The starting design is an 88-residue helical minibinder set against octopus profilin, an actin-binding protein.

Target sequence: MSWEDWGRCLKETQTGAIAANECGIYSLEGLPWYTSNKQLDSETVKELAKVFSDASVCSVMYRGSKYFKIQIDENMAKFKCSERGLVVGLGNGFILVAETDGPSNPLCNCVVALNHVLQALNNAQIGQ

Starting binder sequence: NGAADDARYERVVREVDRLKAESLREVKRQRDLSEEVVQRAMSRVTEAADELMARAGASRRLMIAVEHRLNRYFRAVEERLEAYRAAQ

The two are predicted to dock like this:
Amino acid sequence: MSWEDWGRCLKETQTGAIAANECGIYSLEGLPWYTSNKQLDSETVKELAKVFSDASVCSVMYRGSKYFKIQIDENMAKFKCSERGLVVGLGNGFILVAETDGPSNPLCNCVVALNHVLQALNNAQIGQ
Amino acid sequence: NGAADDARYERVVREVDRLKAESLREVKRQRDLSEEVVQRAMSRVTEAADELMARAGASRRLMIAVEHRLNRYFRAVEERLEAYRAAQ
């Protein structure tokens, strides 16, 4: 699969439900492997990755807006800024980013789509 | 059956509305409102809503309905934090 194919897998679940409005795939150093929109700078990518090792983080700045952490586990973090949503996935050597800009792109669908891509890329050992 | 599923759906939705109203009242009562207090409130309401859905046997319809209600709550809490900061 191409990187664009993985981007589409972040924007739509395997069952065809609408997911992320915009997404990106980065190395842990912030190098873009794929972006559907303007790429994040490496410092932003590194800050997103840090939420998985620093439990004291309560919010992140993403594209000029403050997003509050609402849930996190070992490999996935969910954030909200009013009705806008952000899901970050920590892979083996990579970061997945999926965002919604309104209620028509439910965050729960982004979680499903991101988990699928996360598992597939980890199983393929892409970040090694 | 369909009637039992609708009853569970309506019960969860009603409880989520109660949770968010209670949390918003508590946020409004805070003397020293901070990002940490807001984040903790958002996280606790999200976790409680997830537990309610899990016990009711969450469907896609229910999960989306709960997300819409939580989005309005997140907006309201964020607005309260901004109003608090503007008054300082």

Structures and binding changes alike are computational predictions, and none has been confirmed by measurement.

Two binder helices form the interface. Helix 2 lies along the target strand running from K66 to Q71, with binder V38 and M42 covering the target's F68 and binder E35 pairing with its K66. Helix 3 places binder F74 against the target's I70 and K80, while binder E67, N71 and E78 hydrogen-bond to the target's L107 and C108, K80, and S82, respectively. Each step modifies the parent, meaning the best design so far, and is compared with it.

If Q39I, T46L and E67R are engineered into this binder, the target is predicted to find it a much looser partner. The variant cannot be placed reliably, and the parent stands. Binder Q39 and E67 both hydrogen-bond to the target's backbone in the parent; isoleucine cannot do this, and arginine reverses the charge. Either could matter, as could T46L.

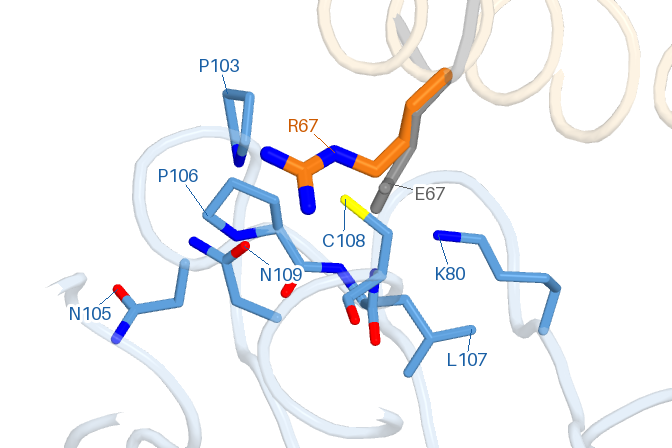
E67R, overlaid on the parent's pose near target P106, L107 and C108, with the old side chain gray, the new one orange and target residues blue. Each close-up shows one of several predicted models, with close polar atoms joined by dashes; the text follows the consensus of the predictions, so the two can differ.

Following S43M, the modelled complex is more stable. Serine offers a hydrogen bond to the backbone of the target's I70, whereas methionine lies across its K69, I70 and Q71. A long, flexible, nonpolar side chain probably buries enough surface to outweigh the lost bond. This variant becomes the parent.

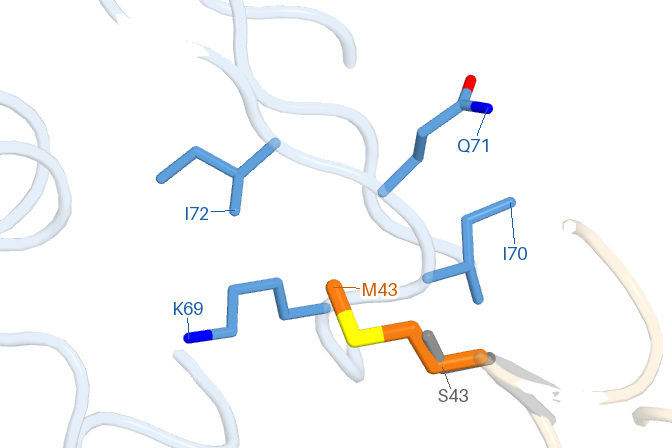
S43M beside target K69, I70 and Q71.

Predicted affinity for the D50G, E67L, E78P variant goes down sharply. No dependable pose emerges, so the parent is kept. The substitutions remove the side chains that hydrogen-bond to the target's Q71, L107, C108 and S82. Glycine and proline also tend to destabilize helices, so the fold itself may suffer.

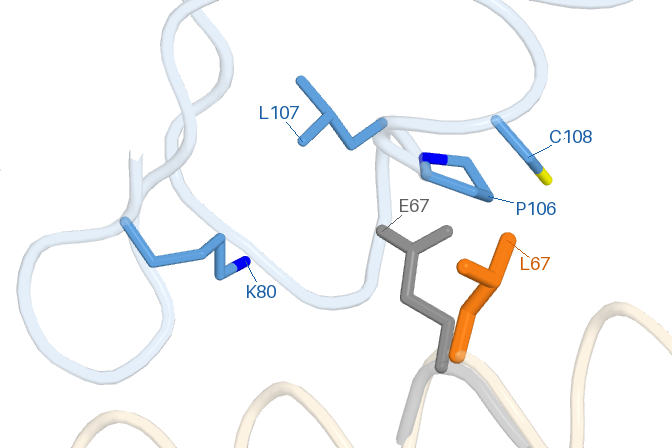
E67L, overlaid on the parent's pose near target P106, L107 and C108.

With G2L, Q39N and F74Y built in, the target is expected to find the binder a looser partner. Binder N39 preserves the bond to the backbone of the target's K69, but the shorter side chain no longer rests against K69 or F68, a possible cost. Binder Y74 keeps phenylalanine's contacts, and position 2 stays clear of the target. The parent remains.

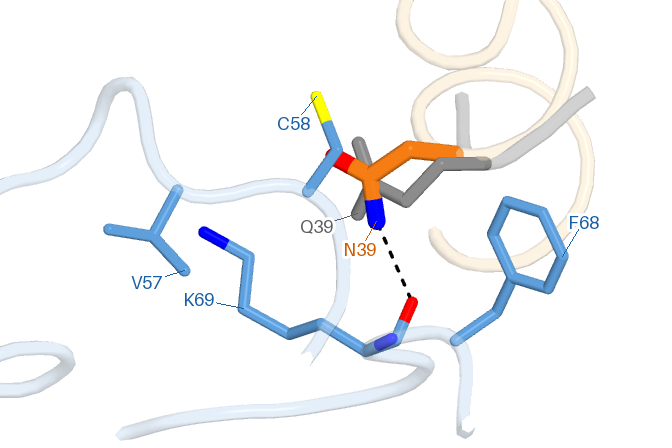
Q39N beside target C58, F68 and K69.

Following E35L, R75E and R85D, the predicted complex is far less stable. Its geometry is uncertain, and the variant is dropped. Removing binder R85 might relieve repulsion from the target's K66, but E35L eliminates the salt bridge to that same lysine, and R75E puts a negative charge near the target's E83.

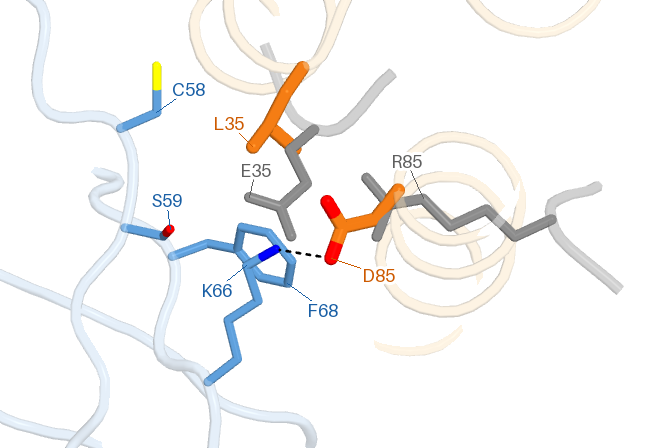
E35L and R85D near target K66 and F68.

Predicted affinity for the R60L, E67D, N71F variant falls steeply. Binder D67 keeps its charge but is shorter, bonding to the target's L107 and no longer to C108. Binder F71 touches the target's K80 without asparagine's hydrogen bond, while position 60 stays peripheral. The lost bonds are plausible causes, and the parent stays.

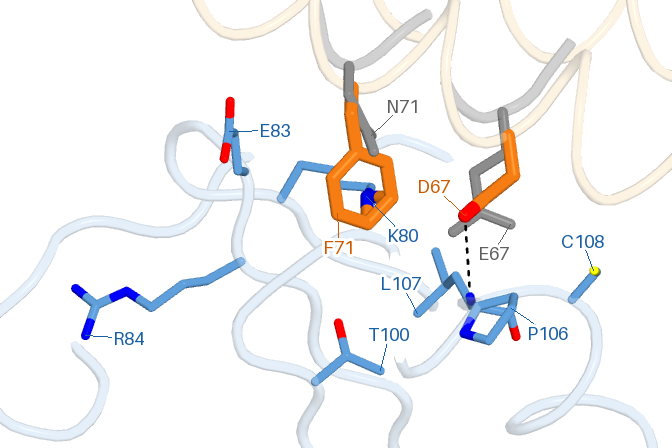
N71F and E67D near target K80, E83, L107 and C108.

If E67K alone is introduced, the target should, by prediction, find the binder a far looser partner. Lysine makes no lasting contact, the binder shifts, and its M43 loses the target's K69 and Q71. Glutamate can accept hydrogen bonds from backbone NH groups, as it appears to at the target's L107 and C108, and lysine cannot. The parent keeps E67.

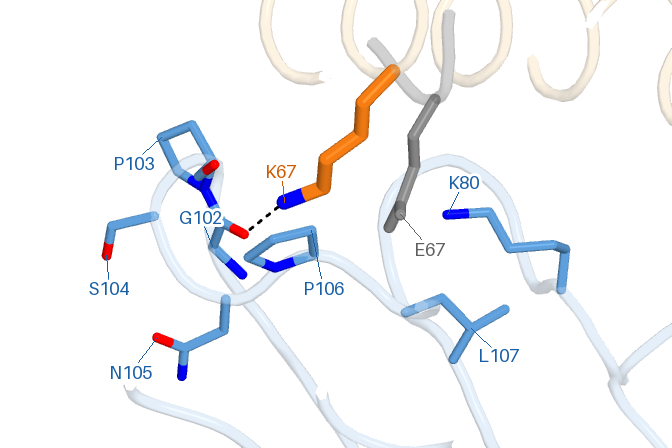
E67K near target K80, P106 and L107.

Following M43L, E78K and L81R, the computed complex is much less stable. With no trustworthy pose, the cause is open. Leucine may not reproduce methionine's reach, E78K disturbs the hydrogen bonding to the target's S82, and L81R brings a charge beside its F68. None is retained.

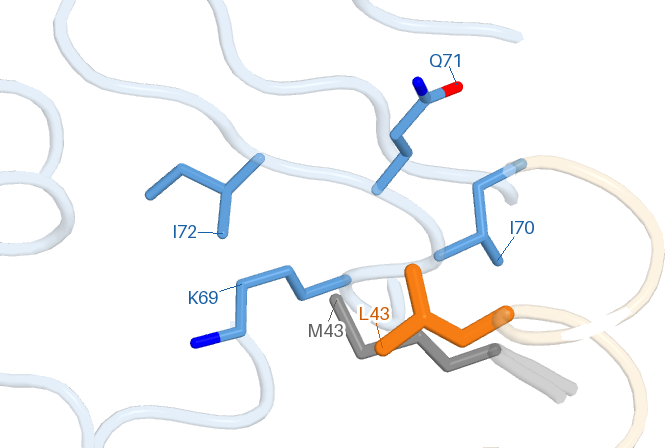
M43L beside target K69, I70 and Q71.

Predicted affinity for the E67F variant drops heavily. The binder no longer settles convincingly on the target, and the parent holds. Since this substitution is neutral, the trouble with lysine is probably more than its positive charge: both remove the carboxylate that grips the target's backbone.

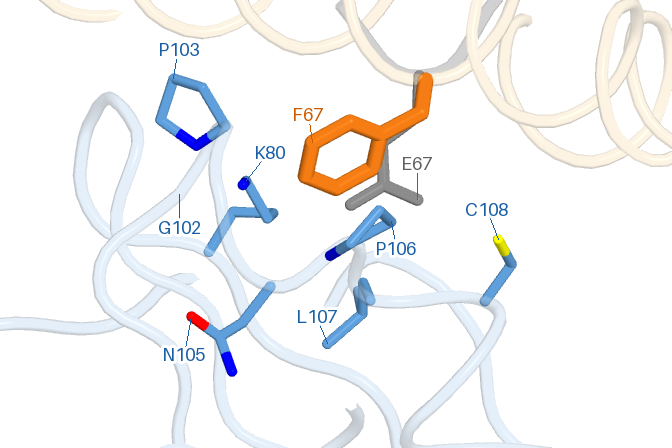
E67F near target P106, L107 and C108.

Engineering in E35L, Q39F and M42S is predicted to give the target a much looser partner. The placement is unreliable, and the variant is discarded. All three binder positions touch the target's F68 in the parent. Together the substitutions remove a salt bridge, a backbone hydrogen bond and much nonpolar cover, so their effects cannot be separated.

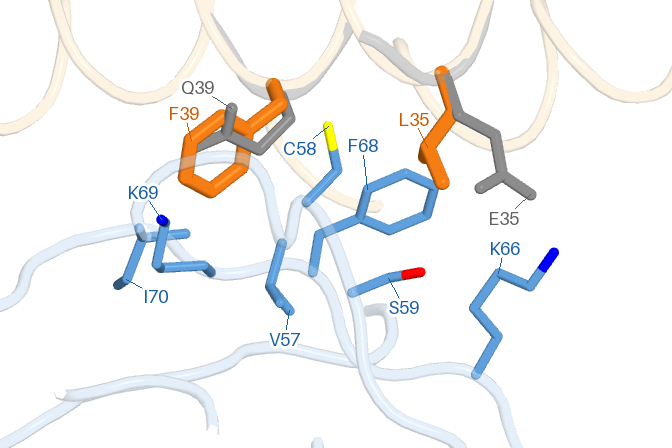
Q39F and E35L, overlaid on the parent's pose near target C58, K66, F68 and K69.

Following T46L, N71S and L81T, the modelled complex loses a great deal of stability. Locally little looks amiss: binder L46 sits against the target's I70 and Q71, S71 still bonds to the target's K80, and T81 gives up only a faint contact. Binder Q39 and M43 do lose some hold on the target strand, but the contacts hardly explain so large a drop. The parent remains.

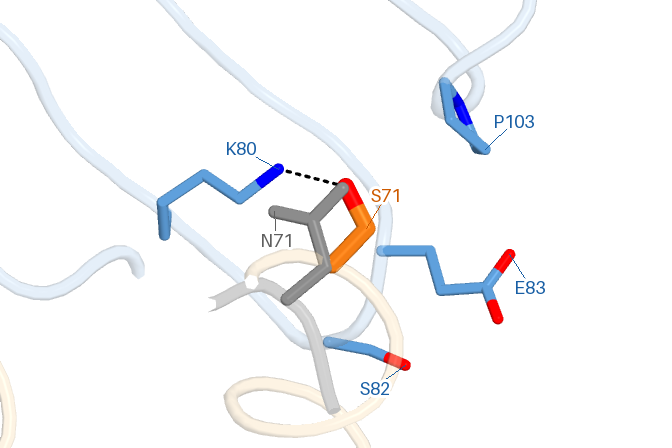
N71S beside target K80, E83 and P103.

Predicted affinity for the E36L, I64T, E67H variant goes far down. Binder L36 gains contact with the target's C58, but T64 lets go of the target's P106, and H67 touches its C108 without the backbone bonds. This fits the apparent need for glutamate at 67, although I64T may contribute. The variant is set aside.

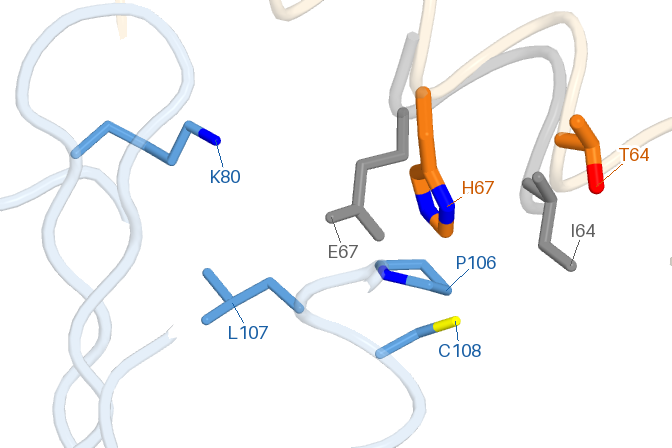
E67H and I64T near target P106, L107 and C108.

If E36F is engineered in, the target is expected to find the binder an essentially unchanged partner. Phenylalanine leans on the target's C58, which glutamate only grazes, and binder E67 gains a salt bridge to the target's K80. Extra contact need not bring a benefit, perhaps because position 36 lies at the rim. The parent is kept.

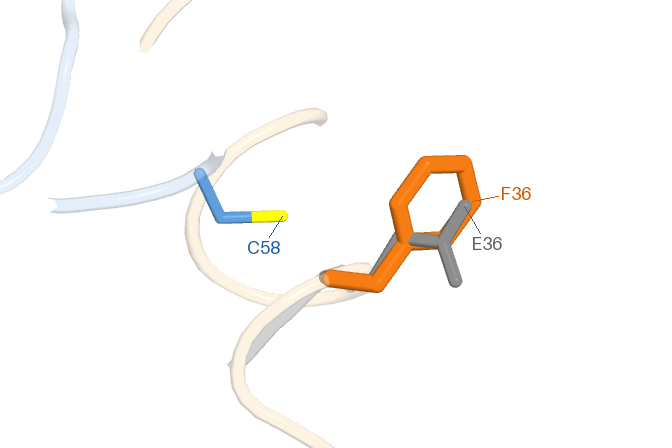
E36F beside target C58.

Following M42L, F74D and R75L, the predicted complex is far less stable. No clear binding arrangement is found, and the parent stands. Binder M42 and F74 both cover the target's I70, so replacing the aromatic ring with a small, charged aspartate is the likeliest problem, though it is not tested alone.

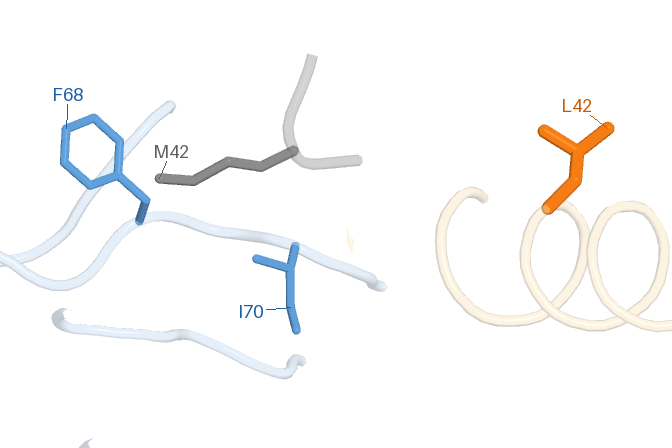
M42L, overlaid on the parent's pose near target F68 and I70.

Predicted affinity for the E36R, F74I, E78L variant goes down. Binder R36 reaches the target's C58, and I74 still meets its I70 and K80. However, binder L78 cannot hydrogen-bond to the target's S82, and binder M42 loses the target's I70. These losses may explain the decline, and nothing is carried forward.

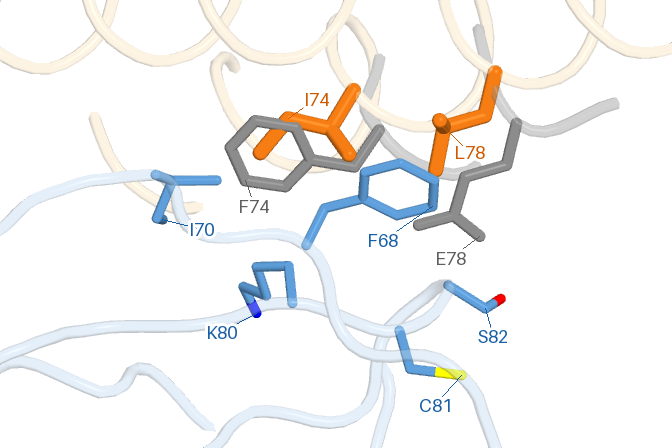
E78L and F74I near target F68, I70, K80 and S82.

With Q39S, Y73F and F74Y installed, the target is predicted to find the binder about as tight a partner as before. Binder S39 retains the bond to the backbone of the target's K69, Y74 preserves the ring's contacts, and F73 stays off the interface. Small polar residues at 39 and tyrosine at 74 can evidently be accommodated, leaving the earlier decline with Q39N less easily explained. The parent stays.

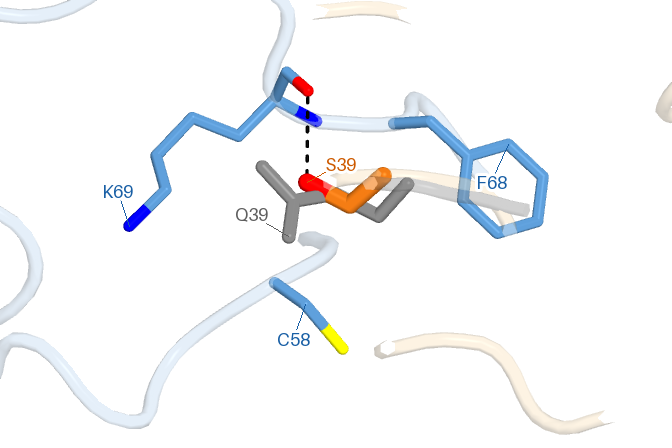
Q39S beside target C58, F68 and K69.

Following E35D, I64Y and L81Y, the computed complex is more stable. Binder D35 preserves the salt bridge to the target's K66. Binder Y64 extends from the target's P106 to C108 and N109, hydrogen-bonding to the latter. Binder Y81 rests on the target's F68 and bonds to its K66, where leucine only brushes F68. Each tyrosine supplies both a broad ring and a hydroxyl, which plausibly helps, although no substitution can be credited individually. All three are kept.

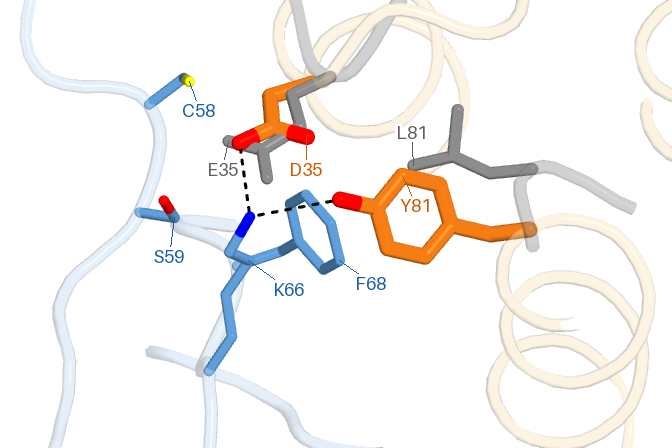
E35D and L81Y near target K66 and F68.

This variant is the best design overall. It carries E35D, S43M, I64Y and L81Y, has a confidently modelled interface, and is predicted to bind far better than the start.

Final binder sequence: NGAADDARYERVVREVDRLKAESLREVKRQRDLSDEVVQRAMMRVTEAADELMARAGASRRLMYAVEHRLNRYFRAVEERYEAYRAAQ

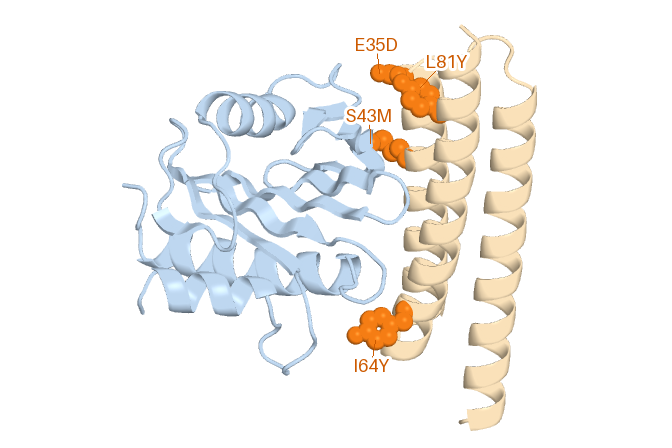
The final complex, with the target pale blue, the binder pale orange and side chains that differ from the start as orange spheres.

The predictions favor a binder that covers the target's F68 and I70 with nonpolar side chains and surrounds that patch with well-placed polar ones. Binder V38, M42 and a ring at 74 supply the cover, and methionine at 43, the only improvement isolated on its own, extends it. Glutamate at 67 is the clearest requirement: it holds the backbone of the target's L107 and C108, and every variant replacing it fares far worse.

Around these, the predictions favor an acidic residue at binder position 35 for the target's K66, hydrogen-bonding side chains at 39 and 71 for its K69 backbone and K80, and tyrosines at 64 and 81, with the caveat that this evidence comes from combined substitutions. On similarly mixed evidence, it is safest to keep glutamate at 78 and to avoid a charge at 74 or helix-breaking residues along the interface. Added bulk at position 36 offers no predicted gain.